# Nanobody substitutions at an acidic surface of nitrogen regulatory protein P-II

The target was P-II, a bacterial signalling protein that helps regulate nitrogen metabolism.

Target sequence: MFLIQAIIRPEKMAEVTDALAEADIQALTKVPVIGRGRQSGLKVGDICYKELPKEMIMTVVEDYMKDDAVQTIIKTARVGEGNRGDGRVFVIPVAESYNIRTGEQDDE

The site took in helical residues Glu22, Ala23, Tyr64, Met65 and Asp68, strand residues Thr29, Val60 and Val61, and loops bearing Asp24, Glu62 and an acidic tail. The binder was a 116-residue nanobody, numbered here sequentially rather than by an antibody scheme.

Starting design: QVQLQESGGGLVQAGGSLRLSCVASGRDSNLPAMVWFRQAPGKERKFVAAIRNERLYYAESVKGRFTISRDNAKNTVHLQMNSLKPEDTAVYYCHSGEGFFGDRYWGKGTQVTVSS

Backbone model:
């Protein structure tokens, strides 16, 4: 199984989470983060904001769902046909997973 | 608490067919996804097929030969296995699991043996 970790624009969060729910990926965790990229940041008057608010989504999916999860996030998180700052999706293999309630390892 | 029970395994000759069933029972037994895995002796457990709401997923090795279906009224999932090959010999496990915080359930498995 894979941990899907996506850093996206905050204004895209609702659309992304709705689309994930339609793809039967309902369980997720949202984490507010601050991102700094290679760009100059955002200028507002004379002030340059080099660090911008972003949202991180974390969800765990079975292997057969991985492509659907990734494509759903990419399709809905992008602005138009894609813009700088739209974000990134990491696909992280889960070596071991444990249920805290039972103490049992999930993935055998 | 959900319990998964497989049935329908057995011995069959190559080219034959079997139909496996997995019944979910217990509290909150209406699961959105049901998955079949198989494990050959000395091998790792491998994905076979899944049904997730109305979406169907198949491993490439079984596509066109196996068909997964669900009877929601009976909380039962079926795996119709046609054109069986000796390579299909394994213990077949029913599985259900959801997302980041969901509980994960495994059946005890049913043996399928395909003789040449």
């Amino acid at each position: 199984m894979f941990l899907i970790q996506a850093i996206i624009r905050p204004e895209k969060m609702a659309e992304v989470t709705d689309a994930l729910a339609e793809a039967d990926i309902q369980a997720l965790t949202k984490v507010p983060v601050i991102g700094r990229g290679r760009q100059s940041g955002l200028k507002v008057g004379d002030i340059c904001y080099k660090e911008l608010p972003k949202e991180m989504i974390m969800t765990v999916v079975e292997d057969y769902m991985k492509d659907d999860a990734v494509q759903t996030i990419i399709k809905t998180a992008r602005v138009g046909e894609g813009n700088r700052g739209d974000g990134r999706v990491f696909v992280i293999p889960v070596a071991e997973s444990y249920n805290i309630r039972t103490g049992e390892q999930d993935d055998e | 608490q959900v319990q998964l029970q497989e049935s329908g395994g057995g011995l069959v000759q190559a080219g034959g067919s079997l139909r496996l069933s997995c019944v979910a029972s217990g509290r909150d037994s209406n699961l959105p996804a049901m998955v079949w895995f198989r494990q050959a002796p000395g091998k790792e457990r491998k994905f076979v097929a899944a049904i997730r709401n109305e979406r169907l997923y198949y491993a490439e090795s079984v596509k066109g030969r196996f068909t997964i279906s669900r009877d929601n009224a009976k909380n039962t999932v079926h795996l119709q296995m046609n054109s069986l090959k000796p390579e299909d010999t394994a213990v077949y496990y029913c599985h259900s699991g959801e997302g980041f915080f969901g509980d994960r359930y495994w059946g005890k498995g049913t043996q399928v043996t395909v003789s040449s």

All structures were modelled, so every effect on binding is a prediction, not a measurement. Each trial was compared with the reference, meaning the best design up to that point.

## CDR2 and the surface around target Tyr64

With Asn53 to Ser, Glu54 to His and Tyr57 to Arg, the binder in trial 1 was predicted to bind much as before. In the starting design, Asn53 hydrogen-bonded to target Asp24, Glu54 had no steady partner, and Tyr57 lay against target Tyr64 while hydrogen-bonding to Asp68. The variant could not be placed reliably, so its contacts offered no explanation. The reference stood.

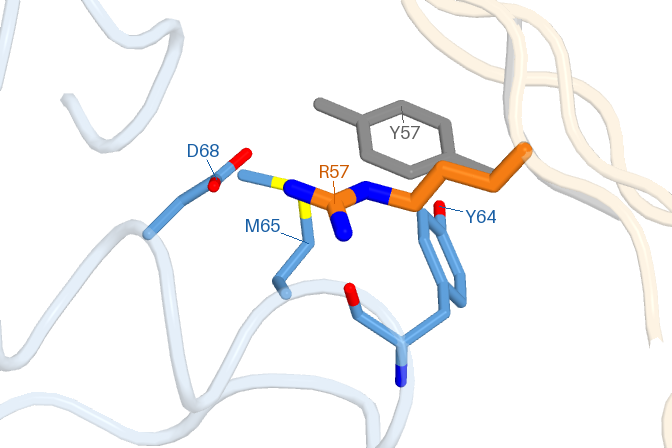
Binder Tyr57 to Arg, overlaid on the earlier pose near target Tyr64, Met65 and Asp68, with the old side chain gray, the new one orange and target residues blue. Each close-up shows one of several predicted models, with close polar atoms joined by dashes; a bond that most other predictions lack is treated as absent in the text.

Trial 2 combined Val35 to Leu, Arg52 to Thr and Arg55 to Phe, and predicted affinity decreased. Val35 had rested on target Tyr64, Arg52 had hydrogen-bonded to the target's Asp24 backbone, and Arg55 had formed a salt bridge with Asp24. Removing positive charge beside an acidic patch was a plausible cost, but the pose was uncertain and no substitution was isolated.

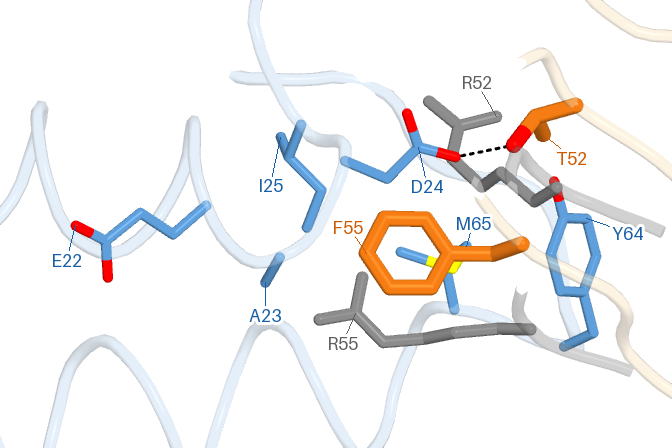
Binder Arg52 to Thr and Arg55 to Phe near target Glu22, Asp24 and Met65.

As for Tyr57 to Ser in trial 3, the binder ended up with worse predicted binding. No dependable pose emerged, but serine was presumably too short to cover target Tyr64 or reach Asp68 as tyrosine had.

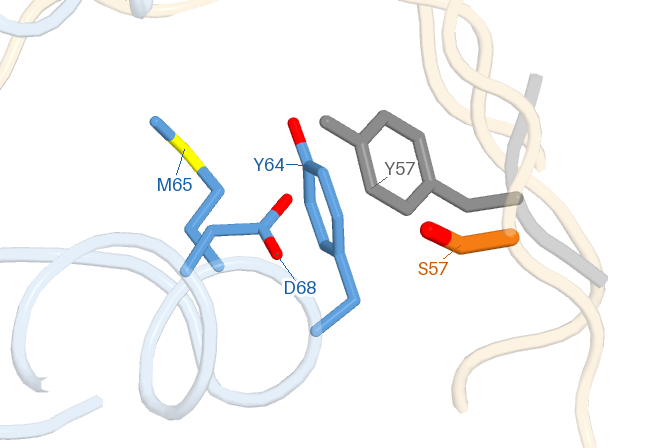
Binder Tyr57 to Ser beside target Tyr64, Met65 and Asp68.

The predicted effect of Ala50 to Ile in trial 4 was weaker binding. Ala50 had sat against target Tyr64, alongside binder Val35 and Phe47. A branched side chain may have crowded that ring, although the variant's placement was too uncertain to show it. The starting design remained the reference.

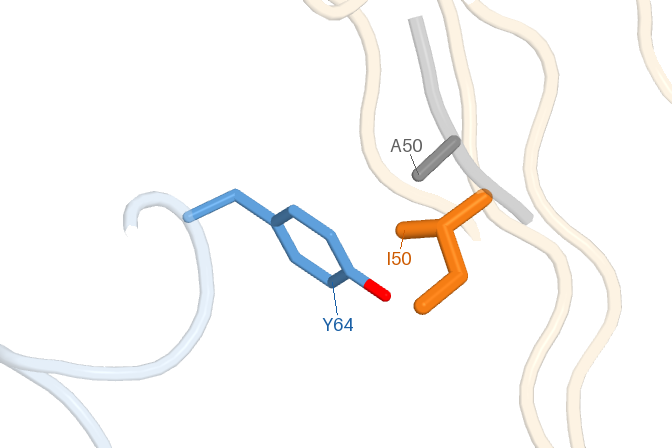
Binder Ala50 to Ile next to target Tyr64.

## The target's strands and the CDR1 edge

With Glu54 to His, Gly97 to Trp and Phe101 to Tyr, the binder in trial 5 was expected to bind far more avidly. In CDR3, Gly97 had made no steady contact, whereas Trp97 spread across target Val60, Val61 and Glu62. Phe101 had only grazed target Thr29, and tyrosine's hydroxyl group allowed a hydrogen bond to it. Position 54 had no steady partner before or after, though histidine removed a negative charge near an acidic surface.

The large indole ring covering the target's valines was an attractive explanation, but the credit could not be divided. All three substitutions entered the new reference.

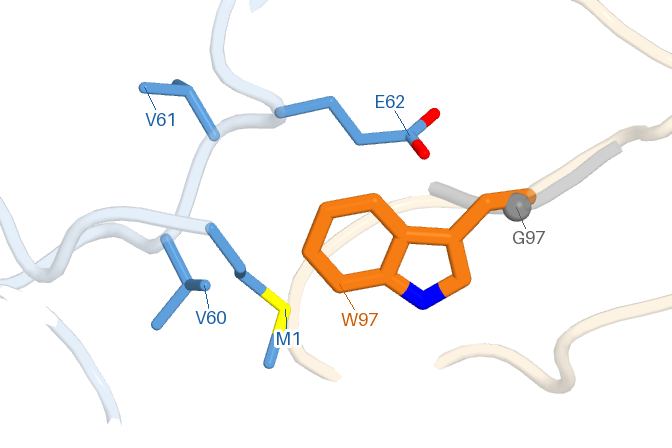
Binder Gly97 to Trp with target Met1, Val60, Val61 and Glu62.

Trial 6 introduced Ala33 to Gly in CDR1, and predicted affinity roughly matched the reference. Alanine had merely brushed target Tyr64 and glycine made no steady contact, so the methyl group seemed to contribute little. A hydrogen bond from binder Trp106 to target Asp107 also disappeared. Ala33 stayed.

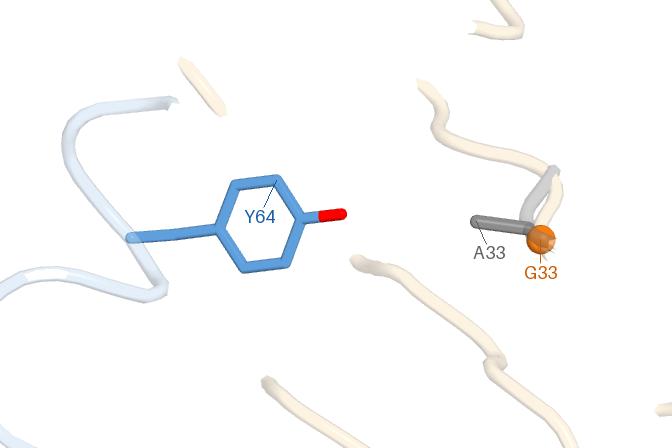
Binder Ala33 to Gly near target Tyr64.

## The helix carrying target Asp68

As for Tyr57 to Phe in trial 7, the binder was predicted to bind about as well as before. Phenylalanine gave up the hydrogen bond to target Asp68 but still lay against Tyr64 and Met65. Set beside the serine result, this suggested that covering the helix mattered more than the hydroxyl. Tyr57 was retained.

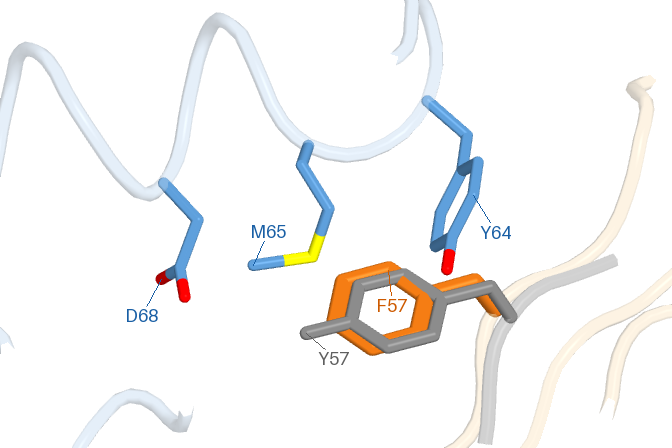
Binder Tyr57 to Phe beside target Tyr64, Met65 and Asp68.

The computed effect of Ala50 to Ile, Arg55 to Met and Tyr57 to Phe in trial 8 was much weaker binding. In the reference, Arg55 touched target Ala23 and formed a salt bridge with Asp68, which neutral methionine could not do. Phe57 would also have removed the hydrogen bond to Asp68, and Ile50 had already been unfavorable alone. Without a trustworthy pose, these remained inferences. The set was dropped.

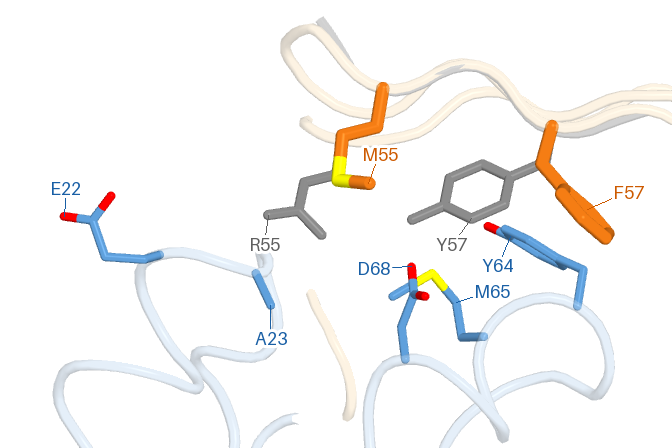
Binder Arg55 to Met and Tyr57 to Phe, overlaid on the earlier pose near target Ala23, Tyr64 and Asp68.

With Ala50 to Val, Arg55 to Glu and Tyr57 to Arg, the binder in trial 9 was predicted to bind less avidly. Val50 still met target Tyr64. Arg57 traded ring packing for a hydrogen bond to the Tyr64 backbone and a salt bridge with target Asp68, which binder Arg52 also reached. Glu55, however, put a negative charge close to Asp68, and repulsion may have outweighed those gains. The reference was unchanged.

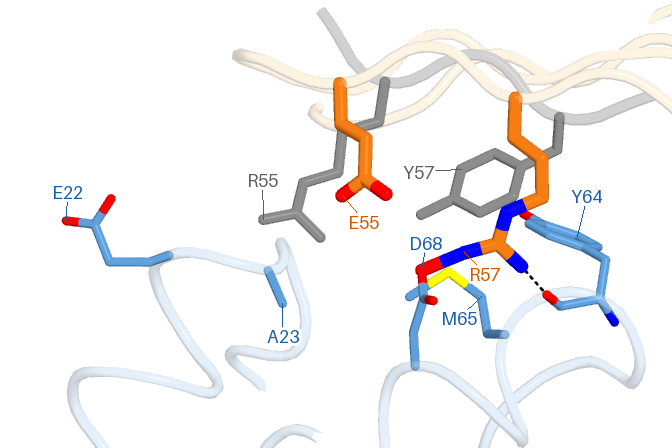
Binder Tyr57 to Arg and Arg55 to Glu near target Ala23, Tyr64 and Asp68.

## CDR3 from the acidic tail to the strands

Trial 10 combined Val35 to Leu, Arg52 to Ser and Arg104 to Glu, and predicted affinity stayed about level. Leu35 kept the contact with target Tyr64, while Ser52 hydrogen-bonded to Asp24 but no longer reached Tyr64 or Met65. Glu104 lost arginine's salt bridges with target Glu62 and Glu108 and sat near the like-charged Asp106. New interactions perhaps compensated, including a Glu104 hydrogen bond to the target's Asp107 backbone and a salt bridge from binder Arg45 to Asp107. Nothing was carried forward.

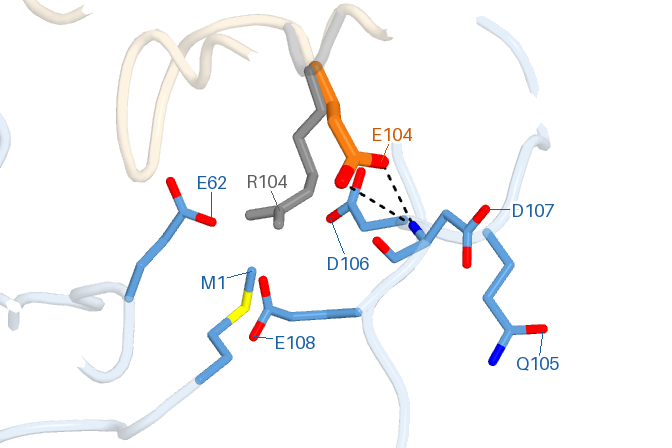
Binder Arg104 to Glu near target Glu62, Asp106, Asp107 and Glu108.

As for Phe100 to Ile in trial 11, the binder ended up with better predicted binding. Phenylalanine had touched target Ala27, Thr59 and Val60, whereas isoleucine met only Val60. In CDR2, His54 gained hydrogen bonds to target Asp24 as Asn53 lost its side-chain bond there. The smaller local footprint did not explain the gain, though a compact side chain may have let the binder settle more comfortably. Ile100 joined the reference.

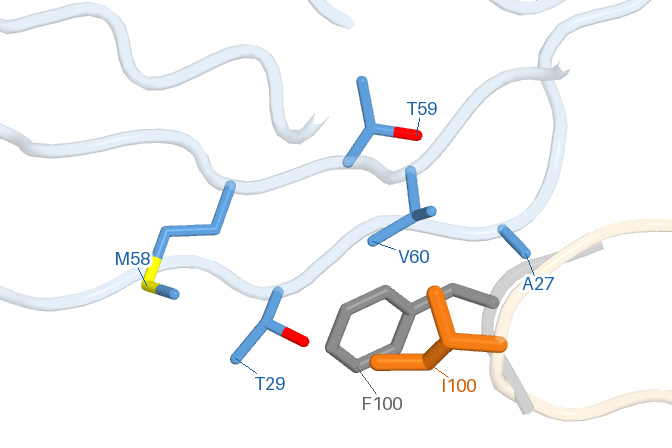
Binder Phe100 to Ile with target Ala27, Thr59 and Val60.

The expected effect of Tyr57 to Phe, Tyr101 to Phe and Arg104 to Ser in trial 12 was weaker binding. The phenylalanines kept nonpolar contacts but lost the hydrogen bonds to target Asp68 and Thr29, respectively. Ser104 hydrogen-bonded to the target's Asp106 backbone but could not preserve the salt bridge with Glu62. Since Phe57 alone had been neutral earlier, the CDR3 substitutions were the likelier causes. None was kept.

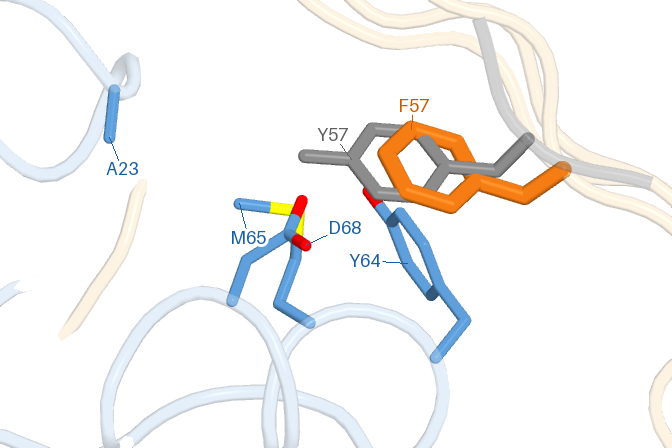
Binder Tyr57 to Phe near target Ala23, Tyr64, Met65 and Asp68.

## The target's Asp24 loop and its neighbors

With Ala33 to Gly, Arg52 to Ala and Asn53 to Ser, the binder in trial 13 was expected to bind less avidly. Position 33 had no steady contact either way, and Ser53 preserved a backbone hydrogen bond to target Asp24. Ala52 still touched Asp24, but lost arginine's contact with target Met65 and its hydrogen bonds to Tyr64 and the Asp24 backbone. Leaving those interactions unreplaced may have been the cost, and the reference held.

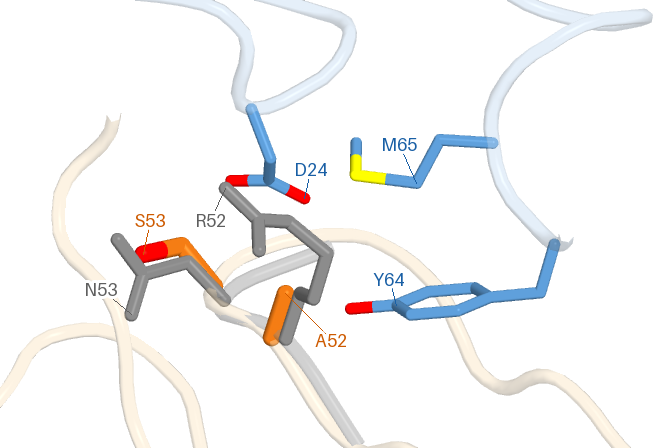
Binder Arg52 to Ala and Asn53 to Ser near target Asp24, Tyr64 and Met65.

Trial 14 combined Arg52 to Ala, Leu56 to Thr and Tyr57 to Arg, and predicted affinity increased. Ala52 again touched only target Asp24, and position 56 had no steady partner before or after. Where Tyr57 had met target Tyr64 and Asp68, Arg57 formed salt bridges with both Asp24 and Asp68, hydrogen-bonded to the Ala23 backbone, and lay along Tyr64 and Met65. Binder Arg55 exchanged its Asp68 salt bridge for hydrogen bonds with target Glu22 and Asp24.

Arg57 had brought no gain in trials 1 and 9, when Arg52 was present, so shortening residue 52 may have made room for it. That pairing was not isolated, and all three substitutions entered the reference.

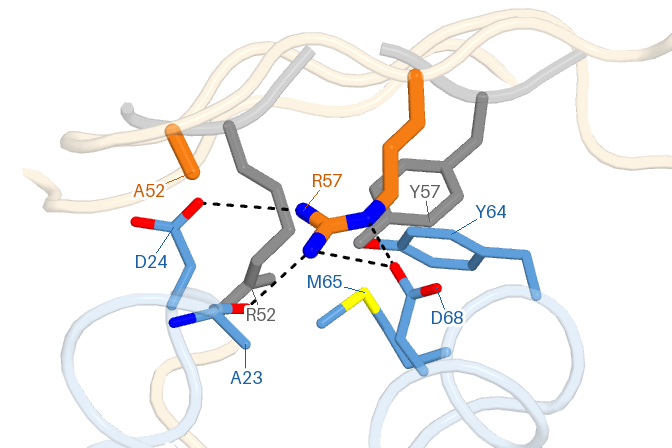
Binder Tyr57 to Arg and Arg52 to Ala with target Ala23, Asp24, Tyr64, Met65 and Asp68.

As for Arg57 to Tyr, Asp103 to Glu and Arg104 to Val in trial 15, the binder ended up with worse predicted binding. Tyr57 covered the helix and hydrogen-bonded to target Asp68, but no longer reached Asp24. Glu103 kept aspartate's hydrogen bond to target Asn99 and salt bridge with target Arg101. Val104 lost the Glu62 salt bridge and scarcely reached the target's tail. Either arginine loss could have contributed, and the set was discarded.

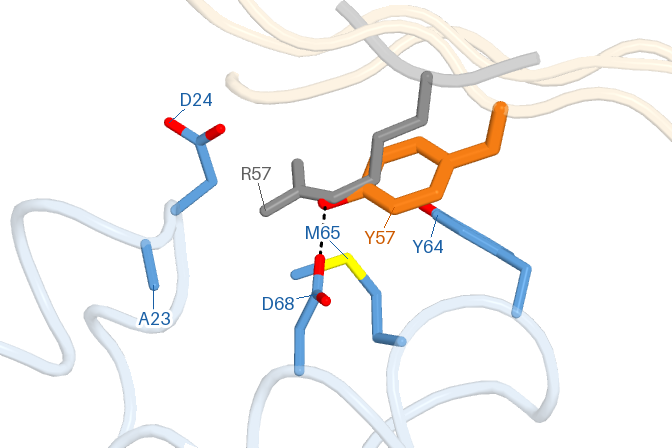
Binder Arg57 to Tyr near target Asp24, Tyr64, Met65 and Asp68.

The predicted effect of Ile100 to Phe in trial 16 was weaker binding. In this reference, isoleucine rested on target Ala27, while phenylalanine met Val60 instead. That swap alone explained little, but the result echoed trial 11: isoleucine was preferred in both backgrounds, and it stayed.

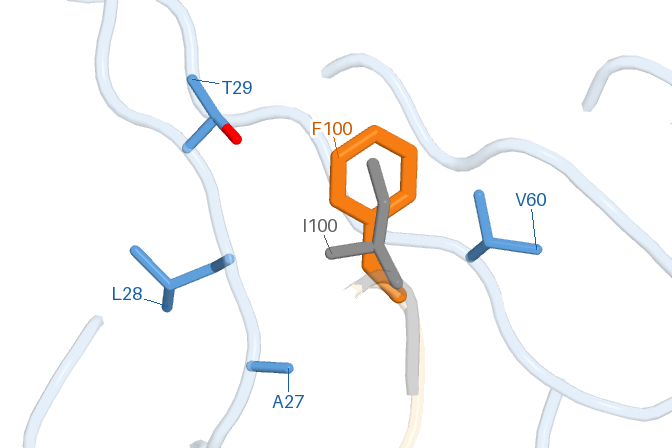
Binder Ile100 to Phe near target Ala27, Thr29 and Val60.

## What this target wants from a binder

The best design came from trial 14, with a confidently modelled interface and far better predicted binding than the start. It carried the new residues Ala52, His54, Thr56, Arg57, Trp97, Ile100 and Tyr101.

Final design: QVQLQESGGGLVQAGGSLRLSCVASGRDSNLPAMVWFRQAPGKERKFVAAIANHRTRYAESVKGRFTISRDNAKNTVHLQMNSLKPEDTAVYYCHSWEGIYGDRYWGKGTQVTVSS

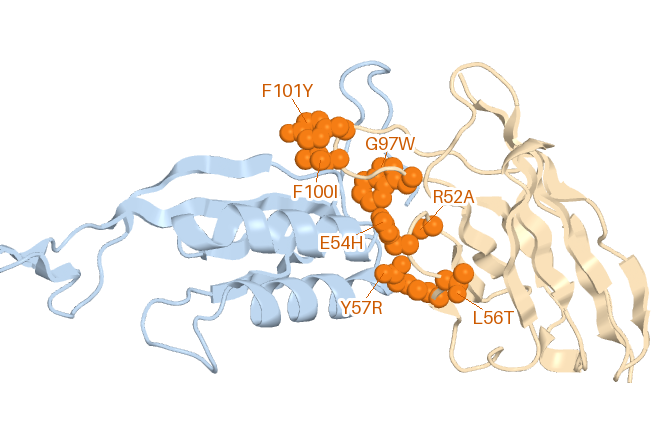
The final complex, with the target pale blue, the binder pale orange and side chains that differ from the start as orange spheres.

The predictions favored surrounding target Tyr64 with binder Val35, Phe37, Phe47 and a small Ala50. Binder position 57 needed enough bulk to cover the helix, and the best combination paired arginine there, bridging target Asp24 and Asp68, with alanine at 52. Binder residues 53 to 55 held Asp24 through backbone hydrogen bonds.

In CDR3, the models favored Trp97 over the target's valines together with Tyr101 bonded to target Thr29, plus isoleucine at 100. Binder His95 and Arg104 engaged target Glu62, and an acid at 103 matched target Arg101. Arg104 looked useful, though one combination tolerated its loss.

The predictions argued against isoleucine at binder position 50, serine at 57 and phenylalanine at 100. Less certainly, because other substitutions always came with them, they discouraged replacing Arg55, especially with an acid, and shortening residue 52 without another polar side chain to engage target Asp24.